Side-chain substitutions in a minibinder against GreA

Our target is the transcription elongation factor GreA from Alphaproteobacteria.

The target sequence is: MDKRPISREGFDSLVKELKDLKEVQRPEILKTVQWARSLGDLSENADYSAAKEKQRQIDKRIQFIEGVIENAAIIDVDSLTGDRVVFGARVVAEDEDGNRMQCRILSDIESDGKQVISCTSPVGRAMIGRCVGDTCIVKLPSGEKEYEILEVKFKE

The starting minibinder is: QLPFDDFEMTDSEFNIFVELFNAMAIGPKAFEKARAELERDLEKSGDPELDEFFEELVRILREEMAQ

Backbone model:
Amino acid sequence: MDKRPISREGFDSLVKELKDLKEVQRPEILKTVQWARSLGDLSENADYSAAKEKQRQIDKRIQFIEGVIENAAIIDVDSLTGDRVVFGARVVAEDEDGNRMQCRILSDIESDGKQVISCTSPVGRAMIGRCVGDTCIVKLPSGEKEYEILEVKFKE
Amino acid sequence: QLPFDDFEMTDSEFNIFVELFNAMAIGPKAFEKARAELERDLEKSGDPELDEFFEELVRILREEMAQ
Repeated sequence: MDKRPISREGFDSLVKELKDLKEVQRPEILKTVQWARSLGDLSENADYSAAKEKQRQIDKRIQFIEGVIENAAIIDVDSLTGDRVVFGARVVAEDEDGNRMQCRILSDIESDGKQVISCTSPVGRAMIGRCVGDTCIVKLPSGEKEYEILEVKFKE
Repeated sequence: QLPFDDFEMTDSEFNIFVELFNAMAIGPKAFEKARAELERDLEKSGDPELDEFFEELVRILREEMAQ
């Protein structure tokens, strides 16, 4: 069974998006498809083709979210303490050049690639398990980059 | 000291690691609850390689908690 970690906030956000997709967006695009259909020859109807593509994207998103929700492992990130990087940690790290990065490690669904980093990303995998004072090596397409963990906290 | 430092984990394996490691960080009761739930989920999936990874991971983390 392939369960995926996610925070409570991330899970609730997906449930809200799923509801909106099913109750608002899909019904609206179906009306648009019907309207475009009434305009004539479907094989040359750009409005119909665009509406059907949008419907397909909505249906694909619904299926994806349903799969994530079904296989979610909701991780309690509110009870965590200490100086070890785990899922939900807020991390300050410093590279070899003295440049600092600050991020929170959560699921790929919650990730923006900047302030929130996926736990399964190269950075996330390298940092999970490290303590303050440890170094880790991140394997990037541009080469390896070394970070020192300076701070770990769980509340803002 | 860090288990799995050089481990090449699949995404599925790493997700199990994250769940158990976070539970261990909360405490022994949370760890055993997560372990039991994962064991039930793994029985449903019937993936022998993932079962083997899970059993080895649990062994390693229990050793870590005993220190």

Every structure and effect described here is computed, not measured.

We begin with L2D+M9W+D11L in the binder. There is reason to expect that this makes binding to the target much weaker. Beforehand, two loop residues meet the target: L2 rests against its G129 and R130, and the backbone of M9 hydrogen-bonds to its R125. The binder's D11, in helix 1, forms a salt bridge with that same R125. The variant cannot be placed reliably on the target, so we cannot tell which substitution does the damage. The starting design remains the running best.

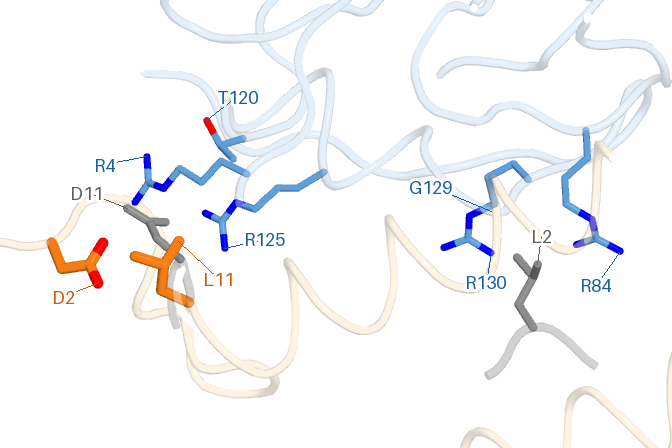
D11L and L2D near the target's R125, G129 and R130, with old side chains in gray, new ones in orange and target residues in blue. Here and below, any dashes link polar atoms that lie close in one sampled model; a bond that most other predictions lack is treated as absent in the text.

Next comes D5Q+F14Q+L50S. Probably, going by the prediction, it leaves the binder holding the target far less tightly. The loop residue D5 normally pairs with the target's R130, while F14 in helix 1 nestles among the target's C119, T120, R125 and I128. L50, in helix 3, only grazes the target's M1. Again no dependable complex emerges. Losing a charge, losing a ring or disturbing the binder's fold could each contribute.

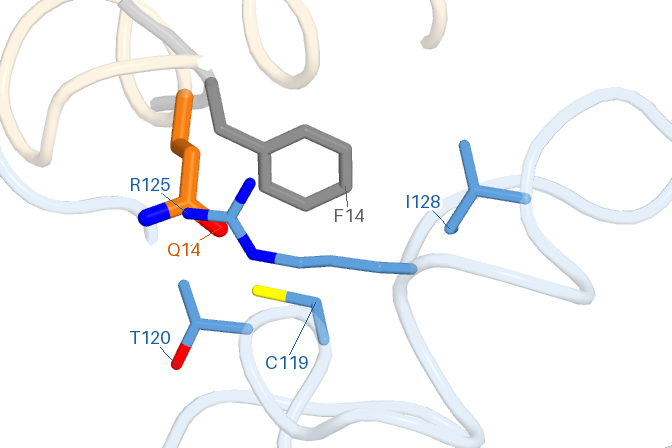
F14Q, with the variant laid onto the earlier design's pose, beside the target's C119, T120, R125 and I128.

Now take F14H alone. Against the running best, it likely loses on predicted binding. Histidine hydrogen-bonds to the backbone of the target's C119 and still meets T120 and R125, but it gives up the target's I128. Elsewhere, the binder's E19 loses the target's I75. The inference is that a smaller, more polar ring fills this site less well, and a new hydrogen bond does not make up the difference.

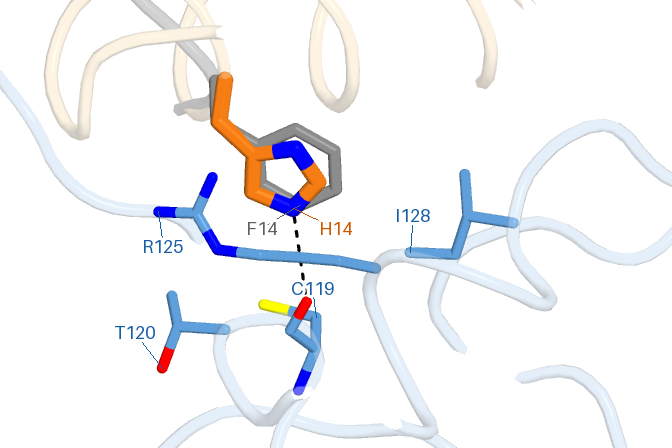
F14H with the target's C119, T120, R125 and I128.

Further along helix 1 we have I26S. The computed verdict is essentially unchanged binding. Isoleucine skims the target's D76 and L80, and serine skims only L80. The binder's E19 again loses the target's I75. With such light contact at position 26, there seems little to forfeit. We stay with the starting design.

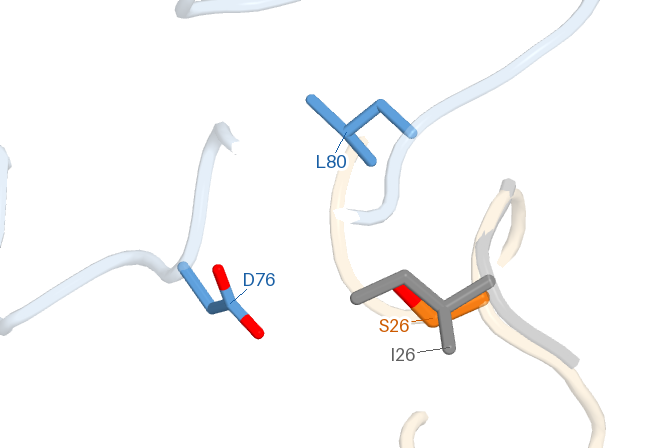
I26S beside the target's D76 and L80.

E19R reverses a charge on helix 1. There is reason to expect that it makes binding stronger. Glutamate lies against the target's I75, whereas arginine reaches both I75 and A73. No new salt bridge appears, so the gain may come from the longer side chain covering more nonpolar surface. We carry E19R forward in the running best.

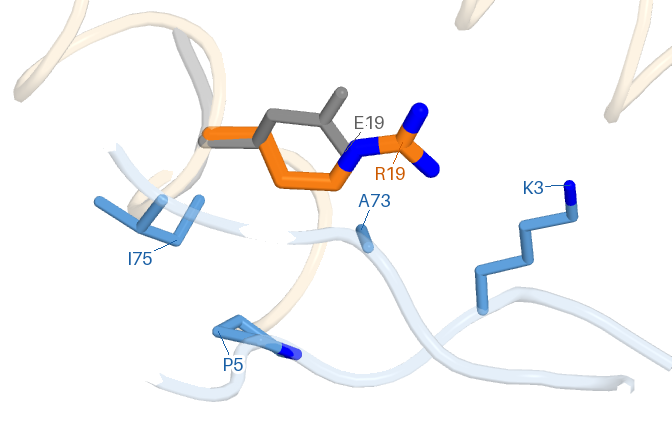
E19R with the target's K3, P5, A73 and I75.

On that background comes T10I+F14Y+D41S. The modelled binder probably holds the target less tightly. In the loop, T10 has a backbone hydrogen bond to the target's R125, while isoleucine makes no lasting contact. In helix 2, D41 has a salt bridge to the target's K3, while serine merely brushes its M1. Y14 keeps the phenylalanine's neighbours and adds a hydrogen bond to the backbone of the target's C119. The binder's E64 gains a salt bridge to the target's R84, and the binder's S12 loses its bond to the target's D2. The lost polar contacts are plausible causes, but no substitution is isolated.

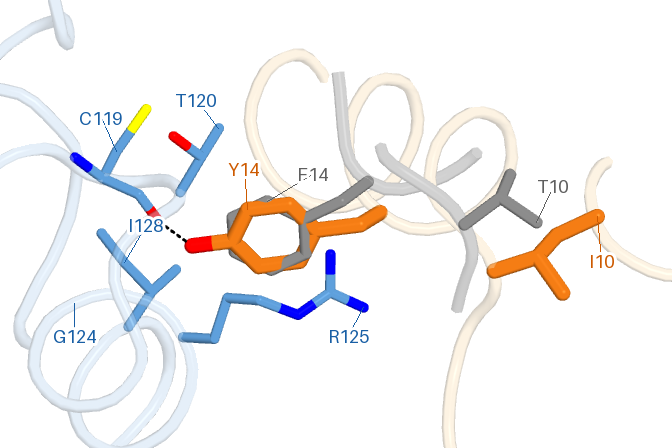
F14Y and T10I near the target's C119, T120, R125 and I128.

S45A sits in helix 2. Against the running best, it likely ties on predicted binding. Serine and alanine both make only glancing contact with the target's M1, so the hydroxyl appears to contribute little. We keep the serine.

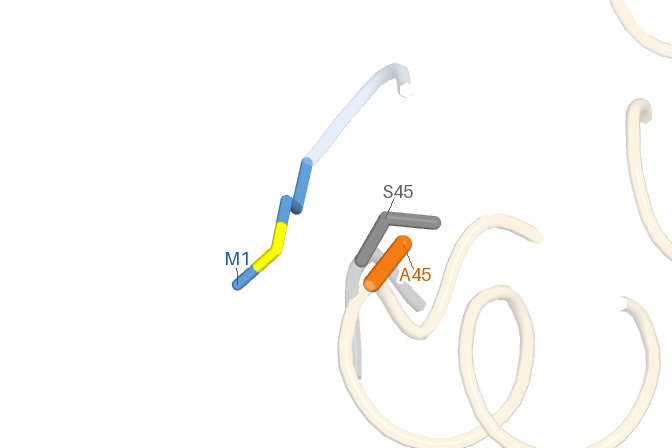
S45A beside the target's M1.

Back in helix 1, consider N22Y. The predicted verdict is greatly reduced binding. Asparagine fits against the target's I75, V86 and F87 and hydrogen-bonds to the F87 backbone. Tyrosine leaves F87, reaches the target's L80, and bonds to its S79 and the backbone of its D76. Meanwhile the binder's R19 loses the target's I75, and the binder's I26 loses D76 and S79. This suggests that the large ring finds partners at the cost of unseating its own helix.

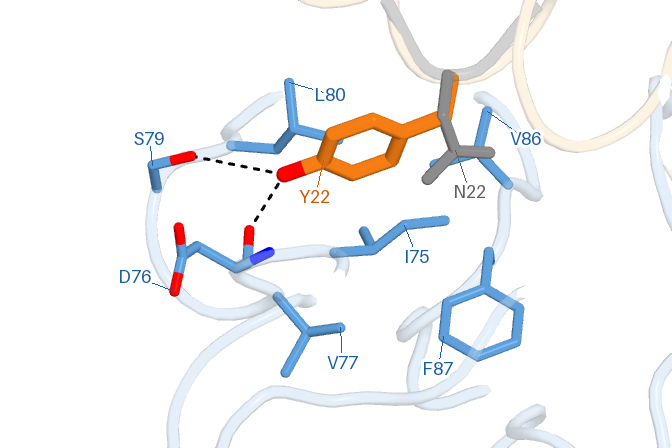
N22Y among the target's I75, D76, S79, L80, V86 and F87.

Next door is F21L. There is reason to expect stronger binding from this substitution. Leucine keeps the ring's contacts with the target's R84 and V86 but lets go of G129. A turn further on, the backbone of the binder's A25 now hydrogen-bonds to the target's T81, and the binder's L2 moves from G129 to R84. Perhaps the smaller side chain lets the helix settle better, outweighing the loss of R19's contact with the target's I75 and D41's salt bridge to the target's K3. F21L joins E19R in the running best.

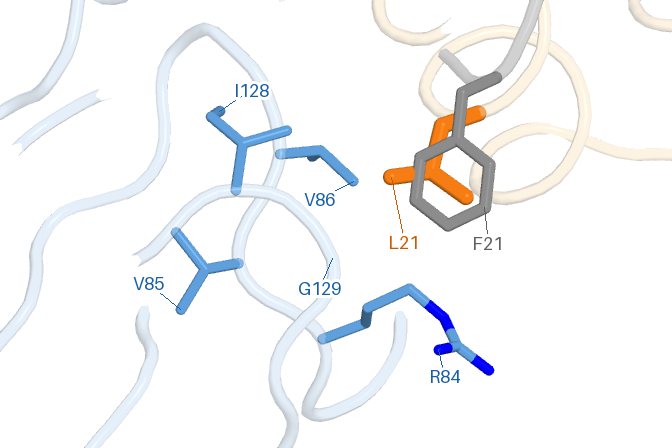
F21L with the target's R84, V86 and G129.

We move to D5W+S12Y+R19I. By prediction, this probably leaves the binder less tightly bound. Tryptophan gives up D5's salt bridge to the target's R130 and finds no stable partner. Tyrosine replaces S12's hydrogen bond to the target's D2 with simple contact, while isoleucine, like R19, touches the target's A73. The binder's D41 regains its salt bridge, but A25 loses its bonds to the target's T81. Trading polar pairings for bulk seems unhelpful here, though we cannot apportion the blame.

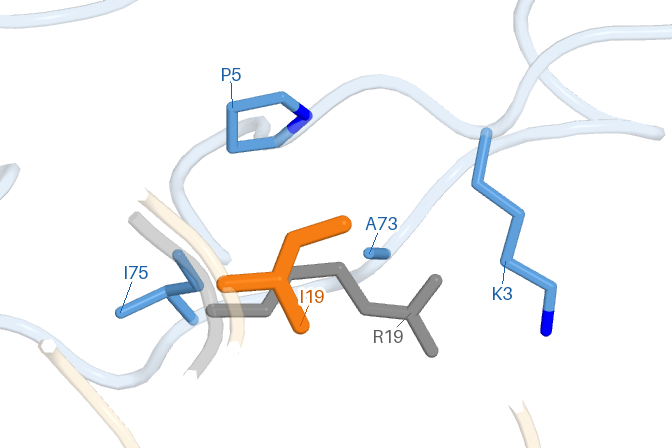
R19I with the target's K3, P5, A73 and I75.

What about N22M? Against the running best, it likely loses heavily on computed binding. Methionine still touches the target's I75 and F87, but lacks asparagine's contact with V86 and its hydrogen bond to the F87 backbone. The binder's N15 and V18 also come away from the target's P5. As with tyrosine, a bigger residue here disturbs contacts along the helix, which points to limited room.

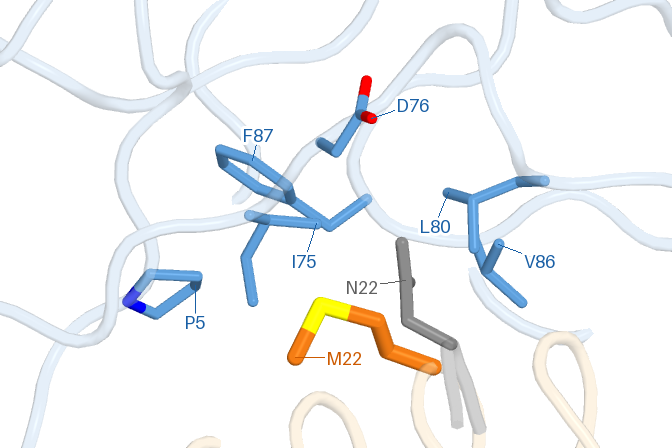
N22M among the target's P5, I75, V86 and F87.

A25S adds a hydroxyl to helix 1. The modelled verdict is about the same binding. Both residues lean on the target's V86 and bond to its T81 through their backbone, which needs no particular side chain. The binder's D41 recovers its salt bridge to the target's K3 without evident benefit. Alanine stays.

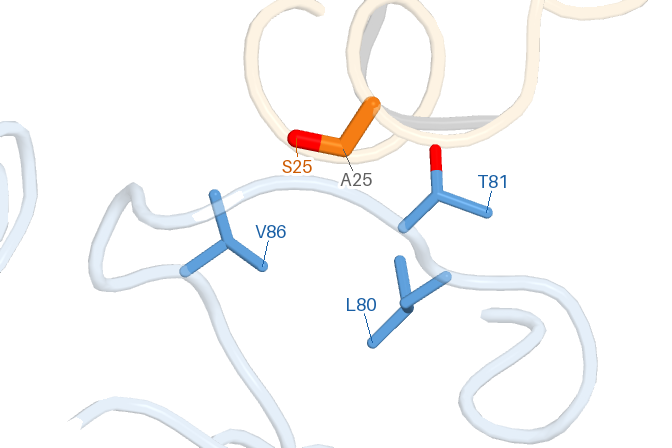
A25S beside the target's L80, T81 and V86.

Earlier in the helix we try N15S. There is reason to expect that it makes binding neither stronger nor weaker. Asparagine hydrogen-bonds to the target's D2 and lies against its R4 and P5. Serine instead bonds to the backbone of the target's K3. One modest set of contacts apparently stands in for another, and the running best is unchanged.

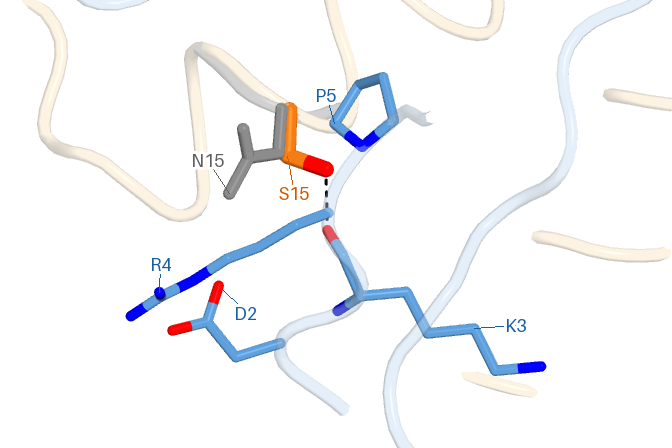
N15S with the target's D2, K3, R4 and P5.

Now consider F7Q+N15F+N22A. Probably, as modelled, it leaves the binder gripping the target more tightly. Loop position 7 has no persistent contact before or after. F15 gives up asparagine's hydrogen bond but spreads across the target's D2, R4 and P5 and reaches its T120. A22 retains only the target's I75, and the binder's F17 gains the target's G129. The broad ring at 15 may help, as may the small residue at 22, but neither is tested alone. We do learn that the hydrogen bond to the target's F87 is dispensable in this combination. All three substitutions enter the running best.

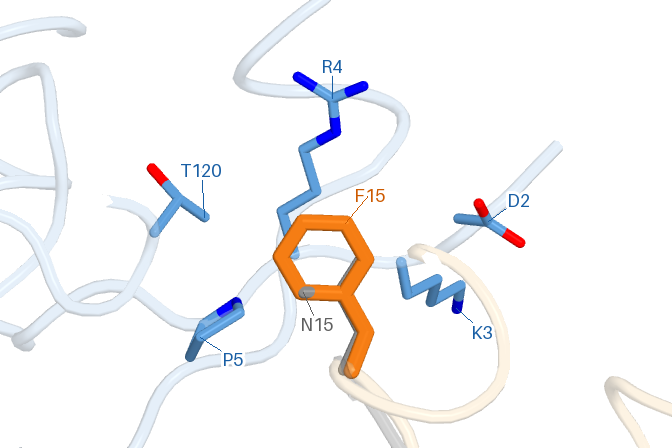
N15F with the target's D2, K3, R4, P5 and T120.

F14Y now returns by itself. Against the running best, it likely ties on predicted binding. Tyrosine keeps the target's C119, R125 and I128, loses T120, and hydrogen-bonds to the C119 backbone. Unlike histidine, it preserves the I128 contact, which fits a preference for a full-sized aromatic ring. The tie also hints that T10I or D41S accounts for the earlier loss, although the background differs. We keep F14.

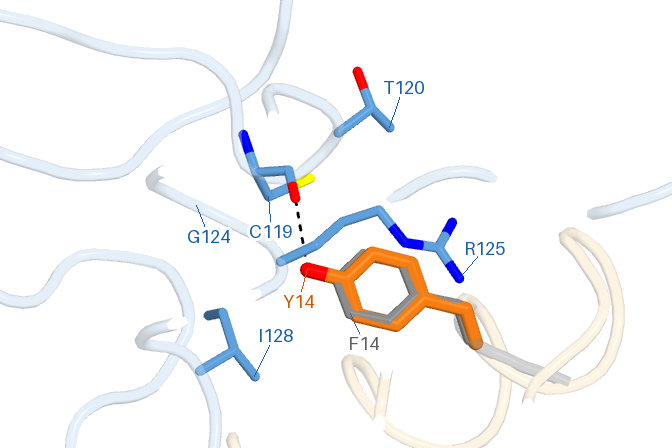
F14Y among the target's C119, T120, R125 and I128.

Then we have D6P+D11E+F17L. The computed verdict is roughly unchanged binding. Proline gives the previously unengaged position 6 a backbone hydrogen bond to the target's R125, and the binder's Q7 picks up the target's R125, A126 and I137. Glutamate moves position 11's salt bridge from the target's R125 to its R4, close to the like charge of its D2. Where F17 covers the target's I128 and G129, leucine scarcely reaches I128. Gains and losses may cancel, and the variant is set aside.

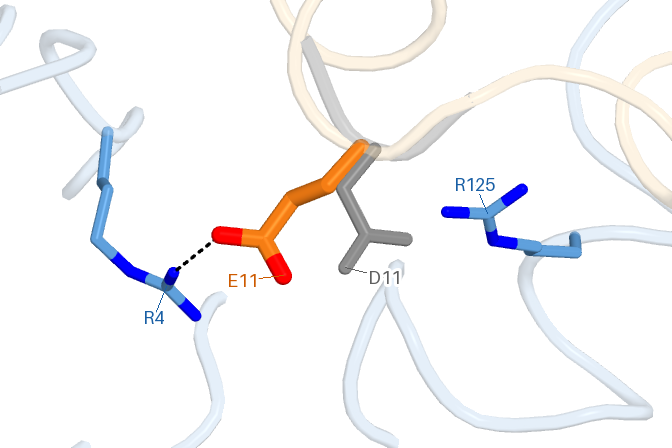
D11E with the target's R4 and R125.

D6I changes that loop position alone. There is reason to expect neither stronger nor weaker binding. Aspartate has no regular partner, and isoleucine only brushes the target's R125, I128 and G129. The binder's Q7 and L21 gain contacts, while its M24 loses the target's R84. Position 6 looks peripheral, and we retain aspartate.

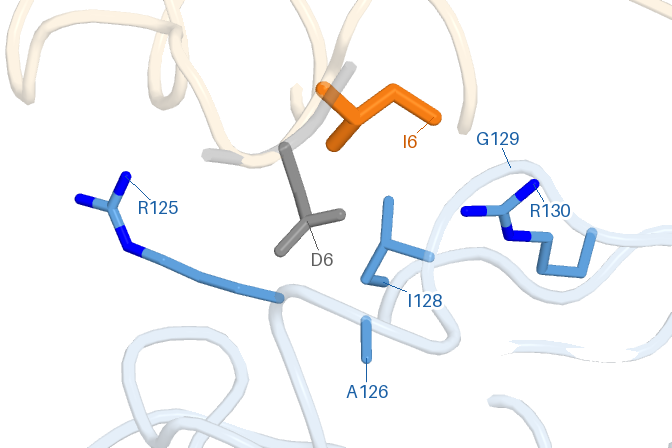
D6I near the target's R125, I128 and G129.

Next is D6Y+R19N+E64Y. The prediction is that this probably leaves the binder less tightly attached. Y6 gains contact with the target's R130, but N19 only skims the target's A73 and I75, where arginine rests on A73. In helix 3, Y64 exchanges a salt bridge to the target's R84 for a hydrogen bond and surface contact. The binder's F15 also shifts from the target's D2 and T120 toward its M1 and K3. Any of these changes could contribute, and none is kept.

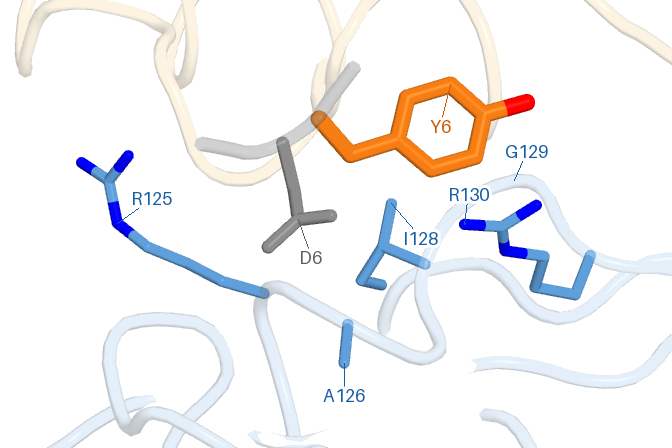
D6Y near the target's R125, G129 and R130.

M24Q lies in helix 1. Against the running best, it likely ties on modelled binding. Methionine lies along the target's R84, and glutamine hydrogen-bonds to it. Arginine offers both a nonpolar stem and a polar tip, which may be why either serves. Methionine stays.

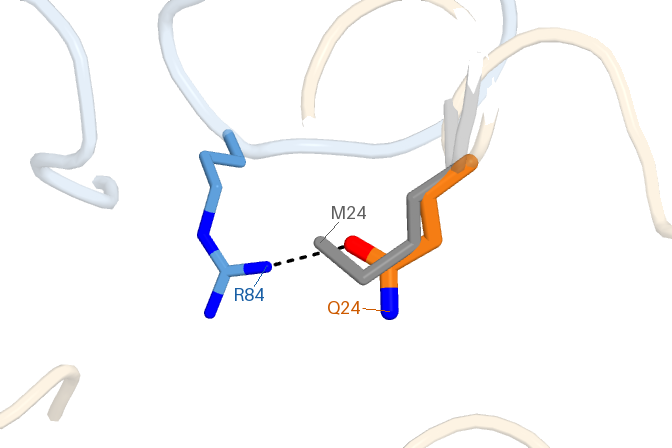
M24Q beside the target's R84.

The best design overall is therefore F7Q+N15F+E19R+F21L+N22A, which is predicted to bind far more strongly than the start.

Its sequence is: QLPFDDQEMTDSEFFIFVRLLAAMAIGPKAFEKARAELERDLEKSGDPELDEFFEELVRILREEMAQ

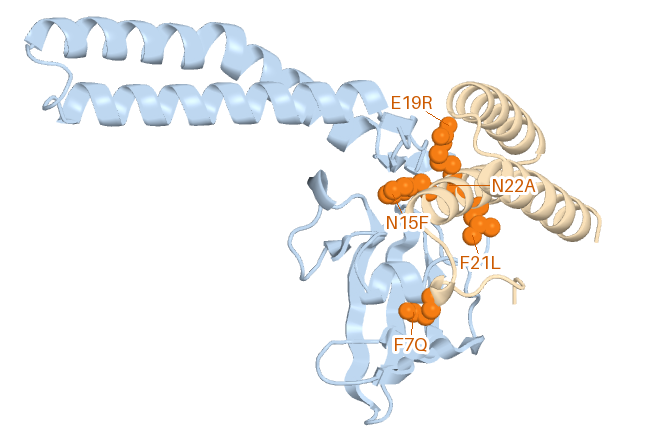
The whole final complex, with the target in pale blue, the binder in pale orange and side chains that differ from the start as orange spheres.

So what does GreA want from a binder? The predictions favor an interface carried by helix 1. They favor phenylalanine or tyrosine at binder position 14, against the target's C119, R125 and I128, with arginine at 19 near the target's A73, and leucine over phenylalanine at 21 beside its R84. They favor phenylalanine at 15, across the target's R4, P5 and T120, together with alanine at 22 against its I75, though that evidence comes from a combined variant. In the modelled complex, the binder's V18 meets the target's P5 and F87, and a small residue at 25 presents its backbone to the target's T81.

Around this core, the favored design keeps acidic residues at 11, 41 and 64, facing the target's R125, K3 and R84 respectively, although none is tested alone. Binder positions 6, 24, 26 and 45 tolerate the single substitutions tried. The predictions argue against a smaller polar residue at 14, against shedding several polar pairings at once, and especially against a bulky side chain at 22.